# A nanobody against a Barnesiella DUF721 protein

The starting design is a nanobody that rests against a largely helical surface of a DUF721 domain-containing protein from Barnesiella. All structures and binding effects described here are predicted in silico, not measured.

Target, possibly one domain of the full protein: MQRKETQSIGDILDEILQTQKLDIGLDGARARQAWQETMGEVVAQYTEQLSYEKGTLIVTLTSAILRNELFMCRSQIIQKLNDKIGRQTIQNIIFK

Starting nanobody: DVQLQESGGGSVQAGGSLTLSCTASGLGEPPLPDGWYRQAPGKERELIATIISEDRTKYKDSVQGRFIITRDNTGDNTKSTVTLQMNRLKPEDTAVYYCNTLDLRRLESTWGQGTRVTVSS

Numbering runs sequentially along each chain, with no antibody scheme. The binder's CDR2 gathers around the target's Tyr46, reaching to Val42, Ile65 and Leu66. Framework Leu47 lies against target Glu41, Val42 and Gln45, and Pro33 of CDR1 meets target Leu66. CDR3 covers the target's Met39, Gln76, Ile77 and Lys80.

Each step mutates the binder and is compared with the baseline, the best design up to that point.

## CDR3 and CDR2, from Met39 to Ile65

Step 1 puts valine in place of Leu107, a CDR3 residue lying against target Met39, Gln76, Ile77 and Lys80. Predicted binding after this mutation is better than the baseline's, and Val107 is carried forward. Valine gives up Met39 but keeps the rest. Elsewhere, binder Leu104 reaches target Leu70, Glu54 meets Ile65, and the Arg56 backbone hydrogen-bonds to Tyr46, while Ile52 leaves Ile65 and Leu66. The shorter side chain may let the binder settle differently.

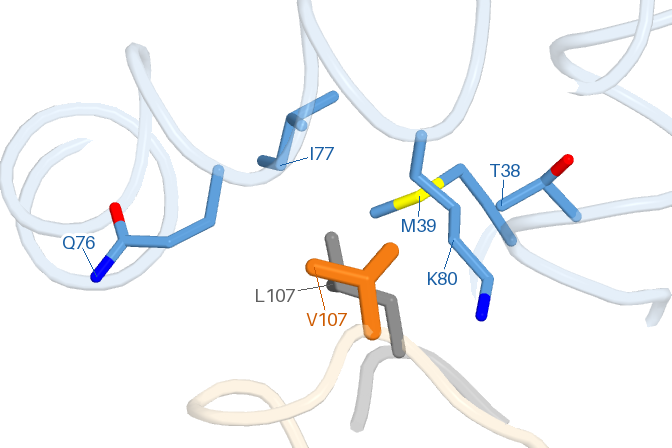
Valine (new side chain, orange) in place of Leu107 (old, gray), with target Met39, Gln76, Ile77 and Lys80 in blue. In every panel, a dashed line is a polar contact in that particular model; only those that persist from model to model count as bonds in the text.

Step 2 tries glycine in place of Leu102, which rests on target Met39. For this variant, the interface is predicted to bind far worse, and no reliable pose emerges. Removing the side chain probably uncovers the hydrophobic methionine and loosens CDR3.

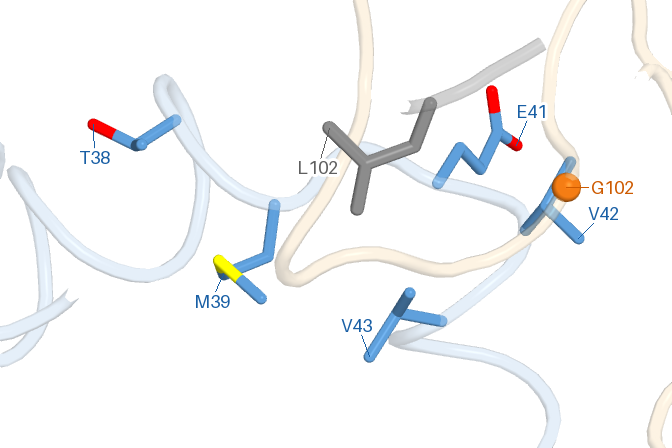
Glycine in place of Leu102, overlaid on the earlier design's pose, near target Met39, Val42 and Val43.

Step 3 places glycine at Ser53, which contacts target Ile65 from CDR2. Under this mutation, predicted binding is essentially unaffected, so serine stays. Glycine makes no lasting contact and binder Glu54 leaves Ile65, but Ile52 regains Ile65 and Leu66, and Leu104 meets target Glu69. These exchanges may cancel out.

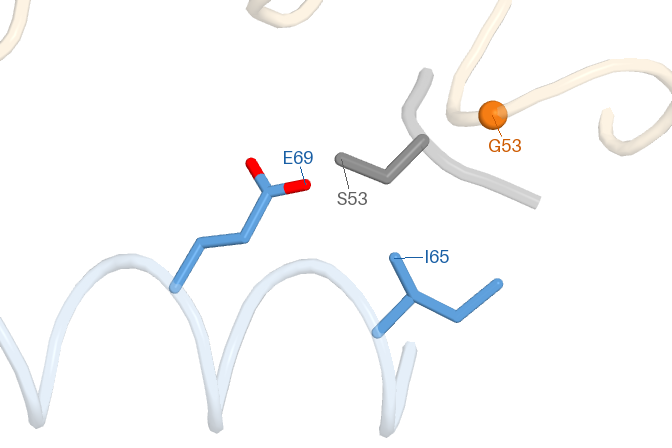
Glycine in place of Ser53, near target Ile65 and Glu69.

Step 4 combines arginine in place of Lys58, which lies on target Gln45 and Tyr46, with isoleucine in place of Leu102, on Met39. As far as predicted binding goes, the pair is highly detrimental. Arg58 keeps Tyr46 and hydrogen-bonds to the Gln45 backbone, while Ile102 touches Met39 and Val43. Other contacts form too, though binder Glu54 loses Ile65 and Glu108 loses its salt bridge to Lys80. The contacts do not explain so large a drop, and neither mutation can be singled out.

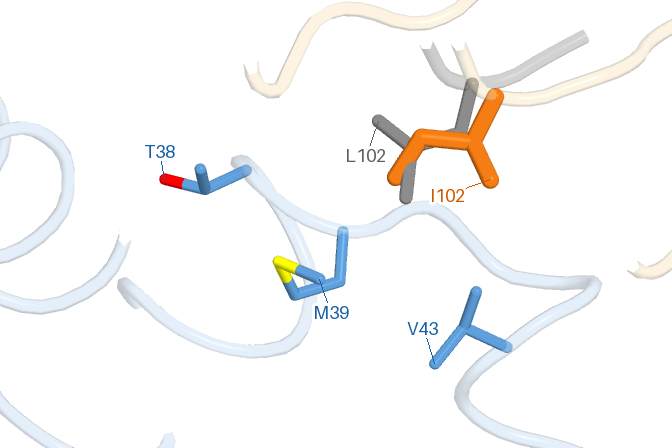
Isoleucine in place of Leu102, near target Thr38, Met39 and Val43.

## The Val42, Leu70 and Tyr46 surfaces

Step 5 brings threonine in place of Asp34, a CDR1 residue that only grazes target Val42. Swap it in and the nanobody ends up a stronger binder in the prediction, so Thr34 joins the baseline. Threonine also just grazes Val42, while binder Ile52 regains Leu66 and Tyr37 loses Glu41. The contacts explain little, but shedding a negative charge near a hydrophobic residue may help.

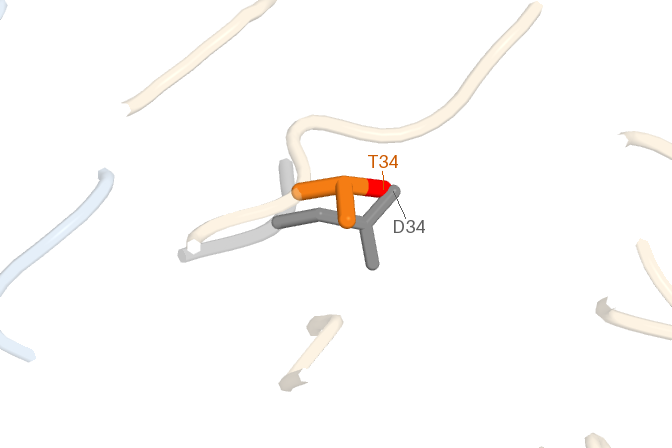
Threonine in place of Asp34, with no target residue near enough to be drawn.

Step 6 pairs isoleucine in place of Ser53, now only brushing target Ile65, with asparagine in place of Leu104, which sits on Leu70. Predicted binding after these mutations is far worse than the baseline's. Ile53 rests on Ile65, binder Leu32 reaches Glu69, and Val107 reaches Met39, but Asn104 merely skims Glu69, Cys73 and Gln76. Losing hydrophobic cover over Leu70 is a plausible cause, although the two mutations are not separated.

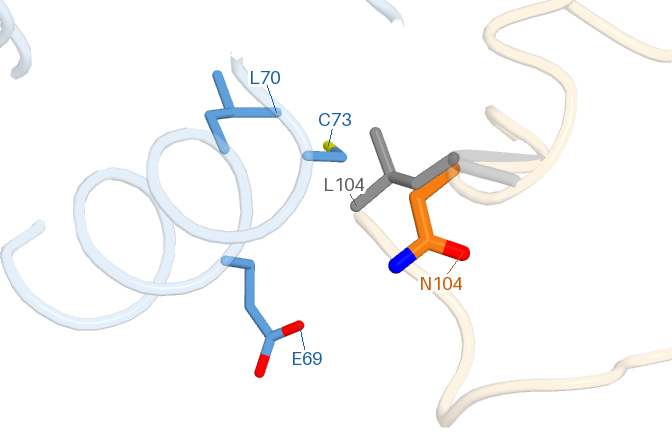
Asparagine in place of Leu104, near target Glu69, Leu70 and Cys73.

Step 7 tries phenylalanine in place of Leu104, again the partner of target Leu70. For this variant, the interface is expected to bind worse. The ring keeps Leu70 and adds Leu66 and Glu69, while binder Glu108 loses its salt bridge. Hydrophobicity alone seems insufficient here: a bulky ring may displace CDR3 even as it touches more of the target.

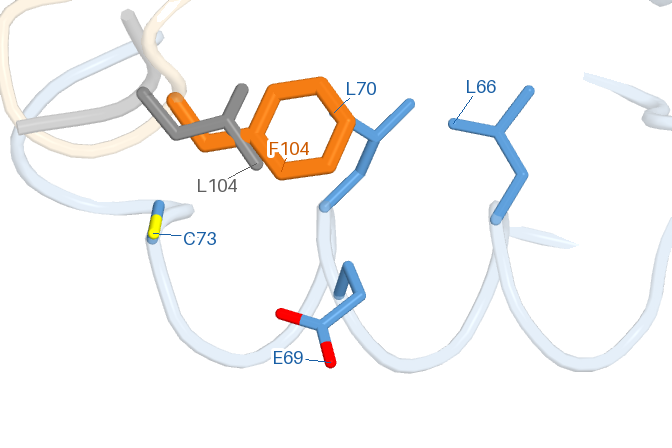
Phenylalanine in place of Leu104, near target Leu66, Glu69, Leu70 and Cys73.

Step 8 puts arginine in place of Thr57, a CDR2 residue in faint contact with target Tyr46. Under this mutation, computed binding is about the same, and threonine remains. Arginine touches Tyr46 just as lightly, so its added length and charge apparently find no partner.

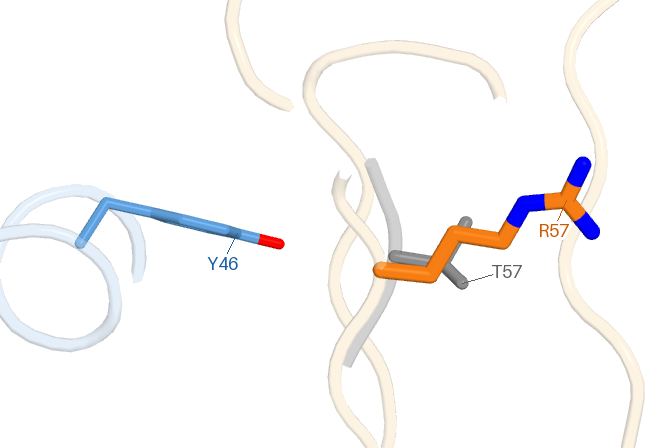
Arginine in place of Thr57, near target Tyr46.

## The Lys80 patch and the region around Tyr46

Step 9 combines tyrosine in place of Val107, which contacts target Gln76, Ile77 and Lys80, with glycine in place of Glu108, the salt-bridge partner of Lys80. For predicted binding, the pair is severely detrimental, and the binder finds no dependable pose. Tyrosine may be too large for a site where valine outperforms leucine, and glycine may slacken the loop.

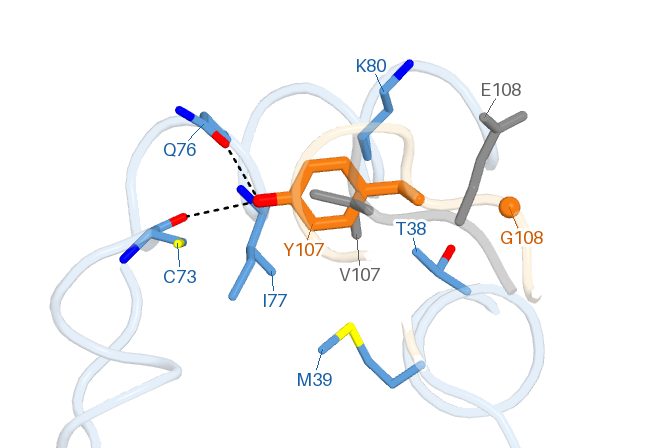
Tyrosine and glycine in place of Val107 and Glu108, near target Met39, Gln76, Ile77 and Lys80.

Step 10 introduces aspartate in place of Gly35, which skims target Val42, and valine in place of Ile52, which lies on Tyr46 and Leu66. Swap in both and the nanobody is predicted to be a much weaker binder. Its placement is too uncertain for contacts to be read. Aspartate could bring an unwelcome charge near target Val42 and Glu41, or valine could fall short of its hydrophobic partners.

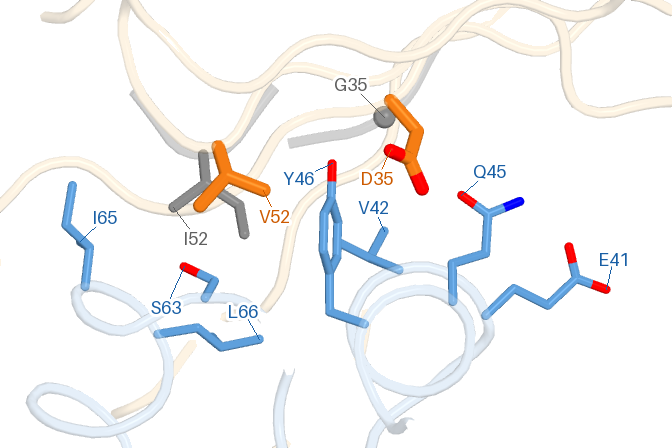
Aspartate and valine in place of Gly35 and Ile52, near target Glu41, Val42, Tyr46 and Leu66.

Step 11 puts tyrosine in place of Glu108, the residue salt-bridged to target Lys80. Predicted binding after this mutation is on par with the baseline's, and glutamate is kept. Tyrosine forms no persistent contact, so the bridge appears dispensable, as exposed ion pairs often are. Its loss alone is therefore unlikely to explain steps 4, 7 or 9.

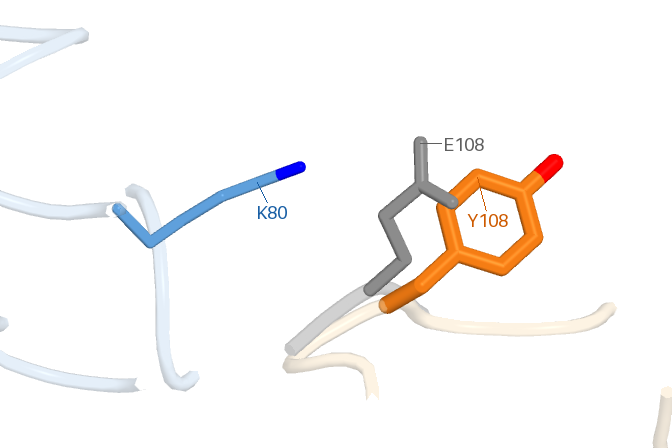
Tyrosine in place of Glu108, near target Lys80.

Step 12 pairs glutamine in place of Thr34, at the edge of target Val42, with tryptophan in place of Ile52, on Tyr46 and Leu66. For this variant, the modelled interface binds far worse. Gln34 remains marginal, while Trp52 spreads over Tyr46, Ser63, Ile65 and Leu66 and hydrogen-bonds to Tyr46 through its backbone. Packing increases elsewhere, but binder Arg56 loses its hydrogen bond to the Thr62 backbone. The large ring may crowd CDR2, though glutamine could share the responsibility.

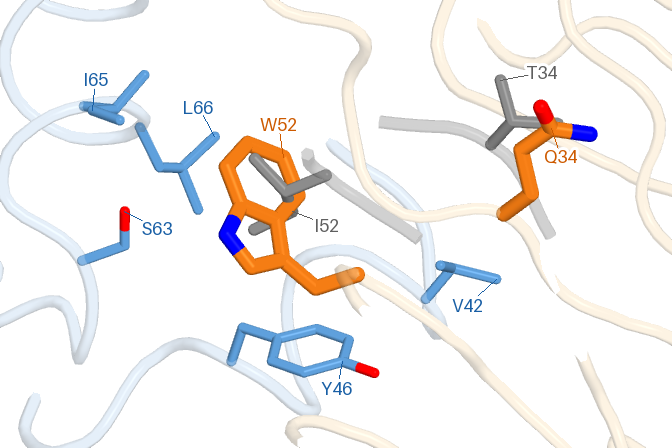
Glutamine and tryptophan in place of Thr34 and Ile52, near target Val42, Tyr46, Ile65 and Leu66.

## CDR3 near Cys73 and Glu37

Step 13 combines isoleucine in place of Leu104, on target Leu70, with glutamine in place of Ser109, which has no regular partner. Under these mutations, predicted binding is better, and both enter the baseline. Ile104 shifts to Glu69 and Cys73, and Gln109 hydrogen-bonds to the backbone of target Glu37. Binder Tyr37 regains Glu41, although binder Glu29 now sits near the like-charged Glu69. Glutamine's longer polar reach, isoleucine's compact shape, or both may account for the gain.

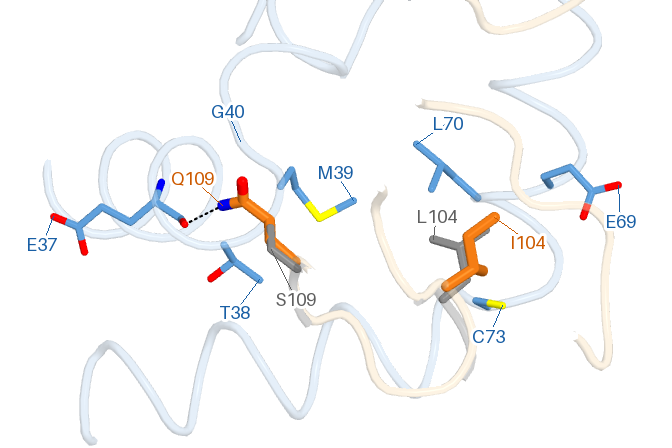
Isoleucine and glutamine in place of Leu104 and Ser109, near target Glu37, Thr38, Glu69, Leu70 and Cys73.

## CDR1 and CDR2, from Val42 to Glu69

Step 14 brings glutamine in place of Pro33, which lies against target Val43 and Leu66, and lysine in place of Arg56, which hydrogen-bonds to the Thr62 backbone. As far as computed binding goes, the pair is detrimental. Gln33 keeps Val43 and trades Leu66 for Val42. Lys56 retains the Thr62 bond and bonds to Tyr46 through its backbone, while binder Leu32 and Glu54 gain contacts. These changes do not explain the decline, but losing proline's rigid, nonpolar ring is one possibility.

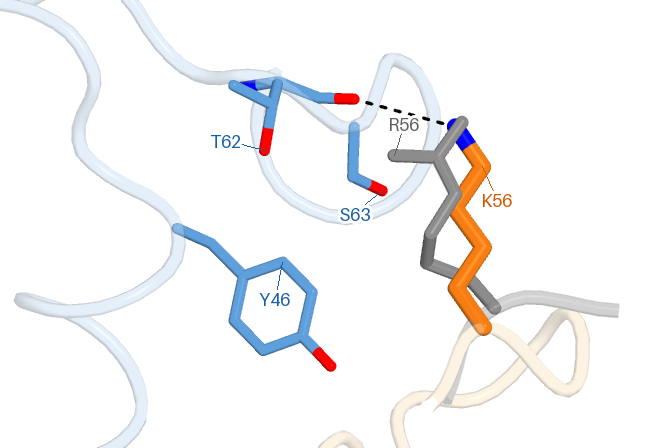
Lysine in place of Arg56, near target Tyr46, Thr62 and Ser63.

Step 15 tries valine in place of Ser53, still only brushing target Ile65. Swap it in and the nanobody is expected to bind much like the baseline, so serine stays. Valine does settle against Ile65, but covering this residue seems to earn little. That tolerance hints, without proving it, that Asn104 is the larger problem in step 6.

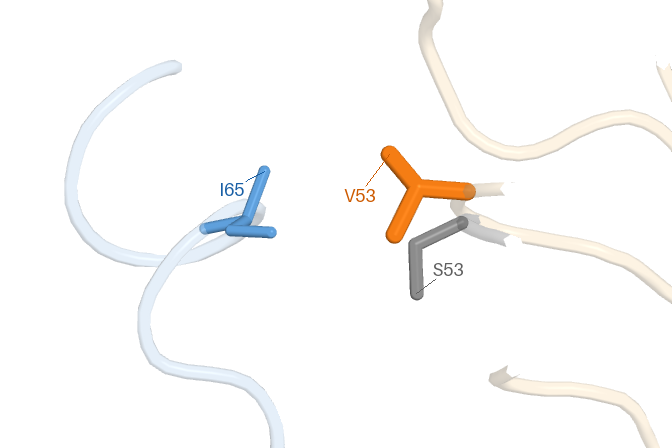
Valine in place of Ser53, near target Ile65.

Step 16 puts isoleucine in place of Gly35, which lightly touches target Val42. Predicted binding after this mutation is worse than the baseline's. Ile35 contacts Glu41 and Val42, and binder Leu102 also reaches Val42. However, Leu47 and Thr50 lose Val42, and Pro33 loses Val43. A side chain here probably wedges its neighbors off the helix, which would also fit the aspartate result in step 10.

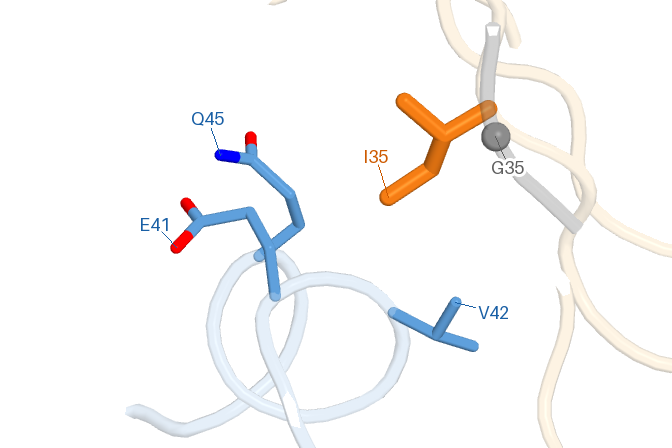
Isoleucine in place of Gly35, near target Glu41, Val42 and Gln45.

Step 17 combines alanine in place of Leu32, which has no stable target contact, with glycine in place of Ser53, at the fringe of target Ile65. For this variant, the interface is predicted to bind better, and both mutations are kept. Ala32 makes no lasting contact either, and Gly53 just skims Ile65 and Glu69. Binder Pro30 now rests on Glu69, Glu29 moves away from that like charge, and Gln109 adds a hydrogen bond to the Thr38 backbone. Pro33 loses Leu66, and Arg56 loses its Thr62 bond. Smaller side chains may let the loops reseat. Glycine alone is neutral on the earlier baseline of step 3, so alanine or the combination may be what matters.

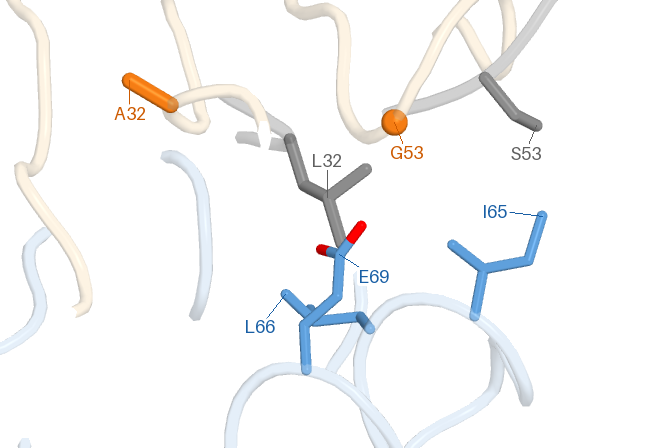
Alanine and glycine in place of Leu32 and Ser53, near target Ile65, Leu66 and Glu69.

## What this target wants from a binder

The best design overall comes from step 17 and carries Ala32, Thr34, Gly53, Ile104, Val107 and Gln109. It is predicted to bind far better than the starting nanobody, with a confidently modelled interface.

Final nanobody: DVQLQESGGGSVQAGGSLTLSCTASGLGEPPAPTGWYRQAPGKERELIATIIGEDRTKYKDSVQGRFIITRDNTGDNTKSTVTLQMNRLKPEDTAVYYCNTLDIRRVEQTWGQGTRVTVSS

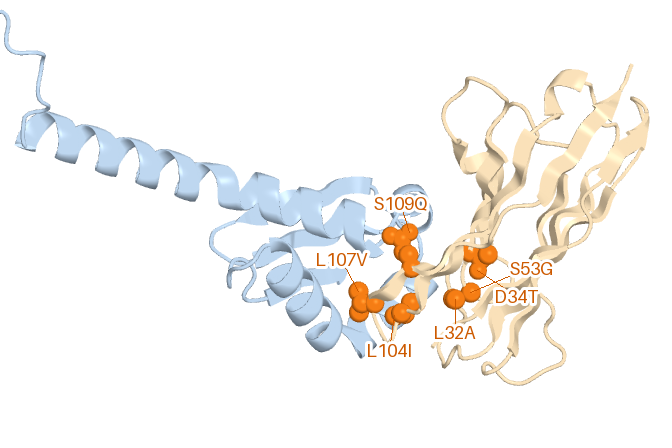
The whole final complex, with the target pale blue, the binder pale orange and side chains that differ from the start as orange spheres.

In CDR3, the predictions favor modest aliphatic side chains: Leu102 on target Met39, Ile104 against Glu69, Leu70 and Cys73, and Val107 against Gln76, Ile77 and Lys80. Beside them, binder Gln109 supplies a polar group that reaches the backbone of target Glu37 and Thr38.

The other main contact area centers on target Val42 and Tyr46. Binder Leu47 and Thr50 cover Val42, Thr50 hydrogen-bonds to Tyr46, and Ile52, Arg56 and Lys58 surround its ring. Nearby, binder Pro33 sits on Val43 and Pro30 on Glu69. The predictions favor glycine at binder position 35 and threonine over aspartate at 34, while positions 53, 57 and 108 tolerate the single mutations tried.

They disfavor removing the side chain at 102, adding bulk at 35 and placing phenylalanine at 104. Asparagine at 104 and large rings at 52 or 107 are also suspect, though seen only alongside other mutations. On this target, extra contacts often accompany weaker predicted binding, so the models appear to favor side chains that fit without displacing their neighbors.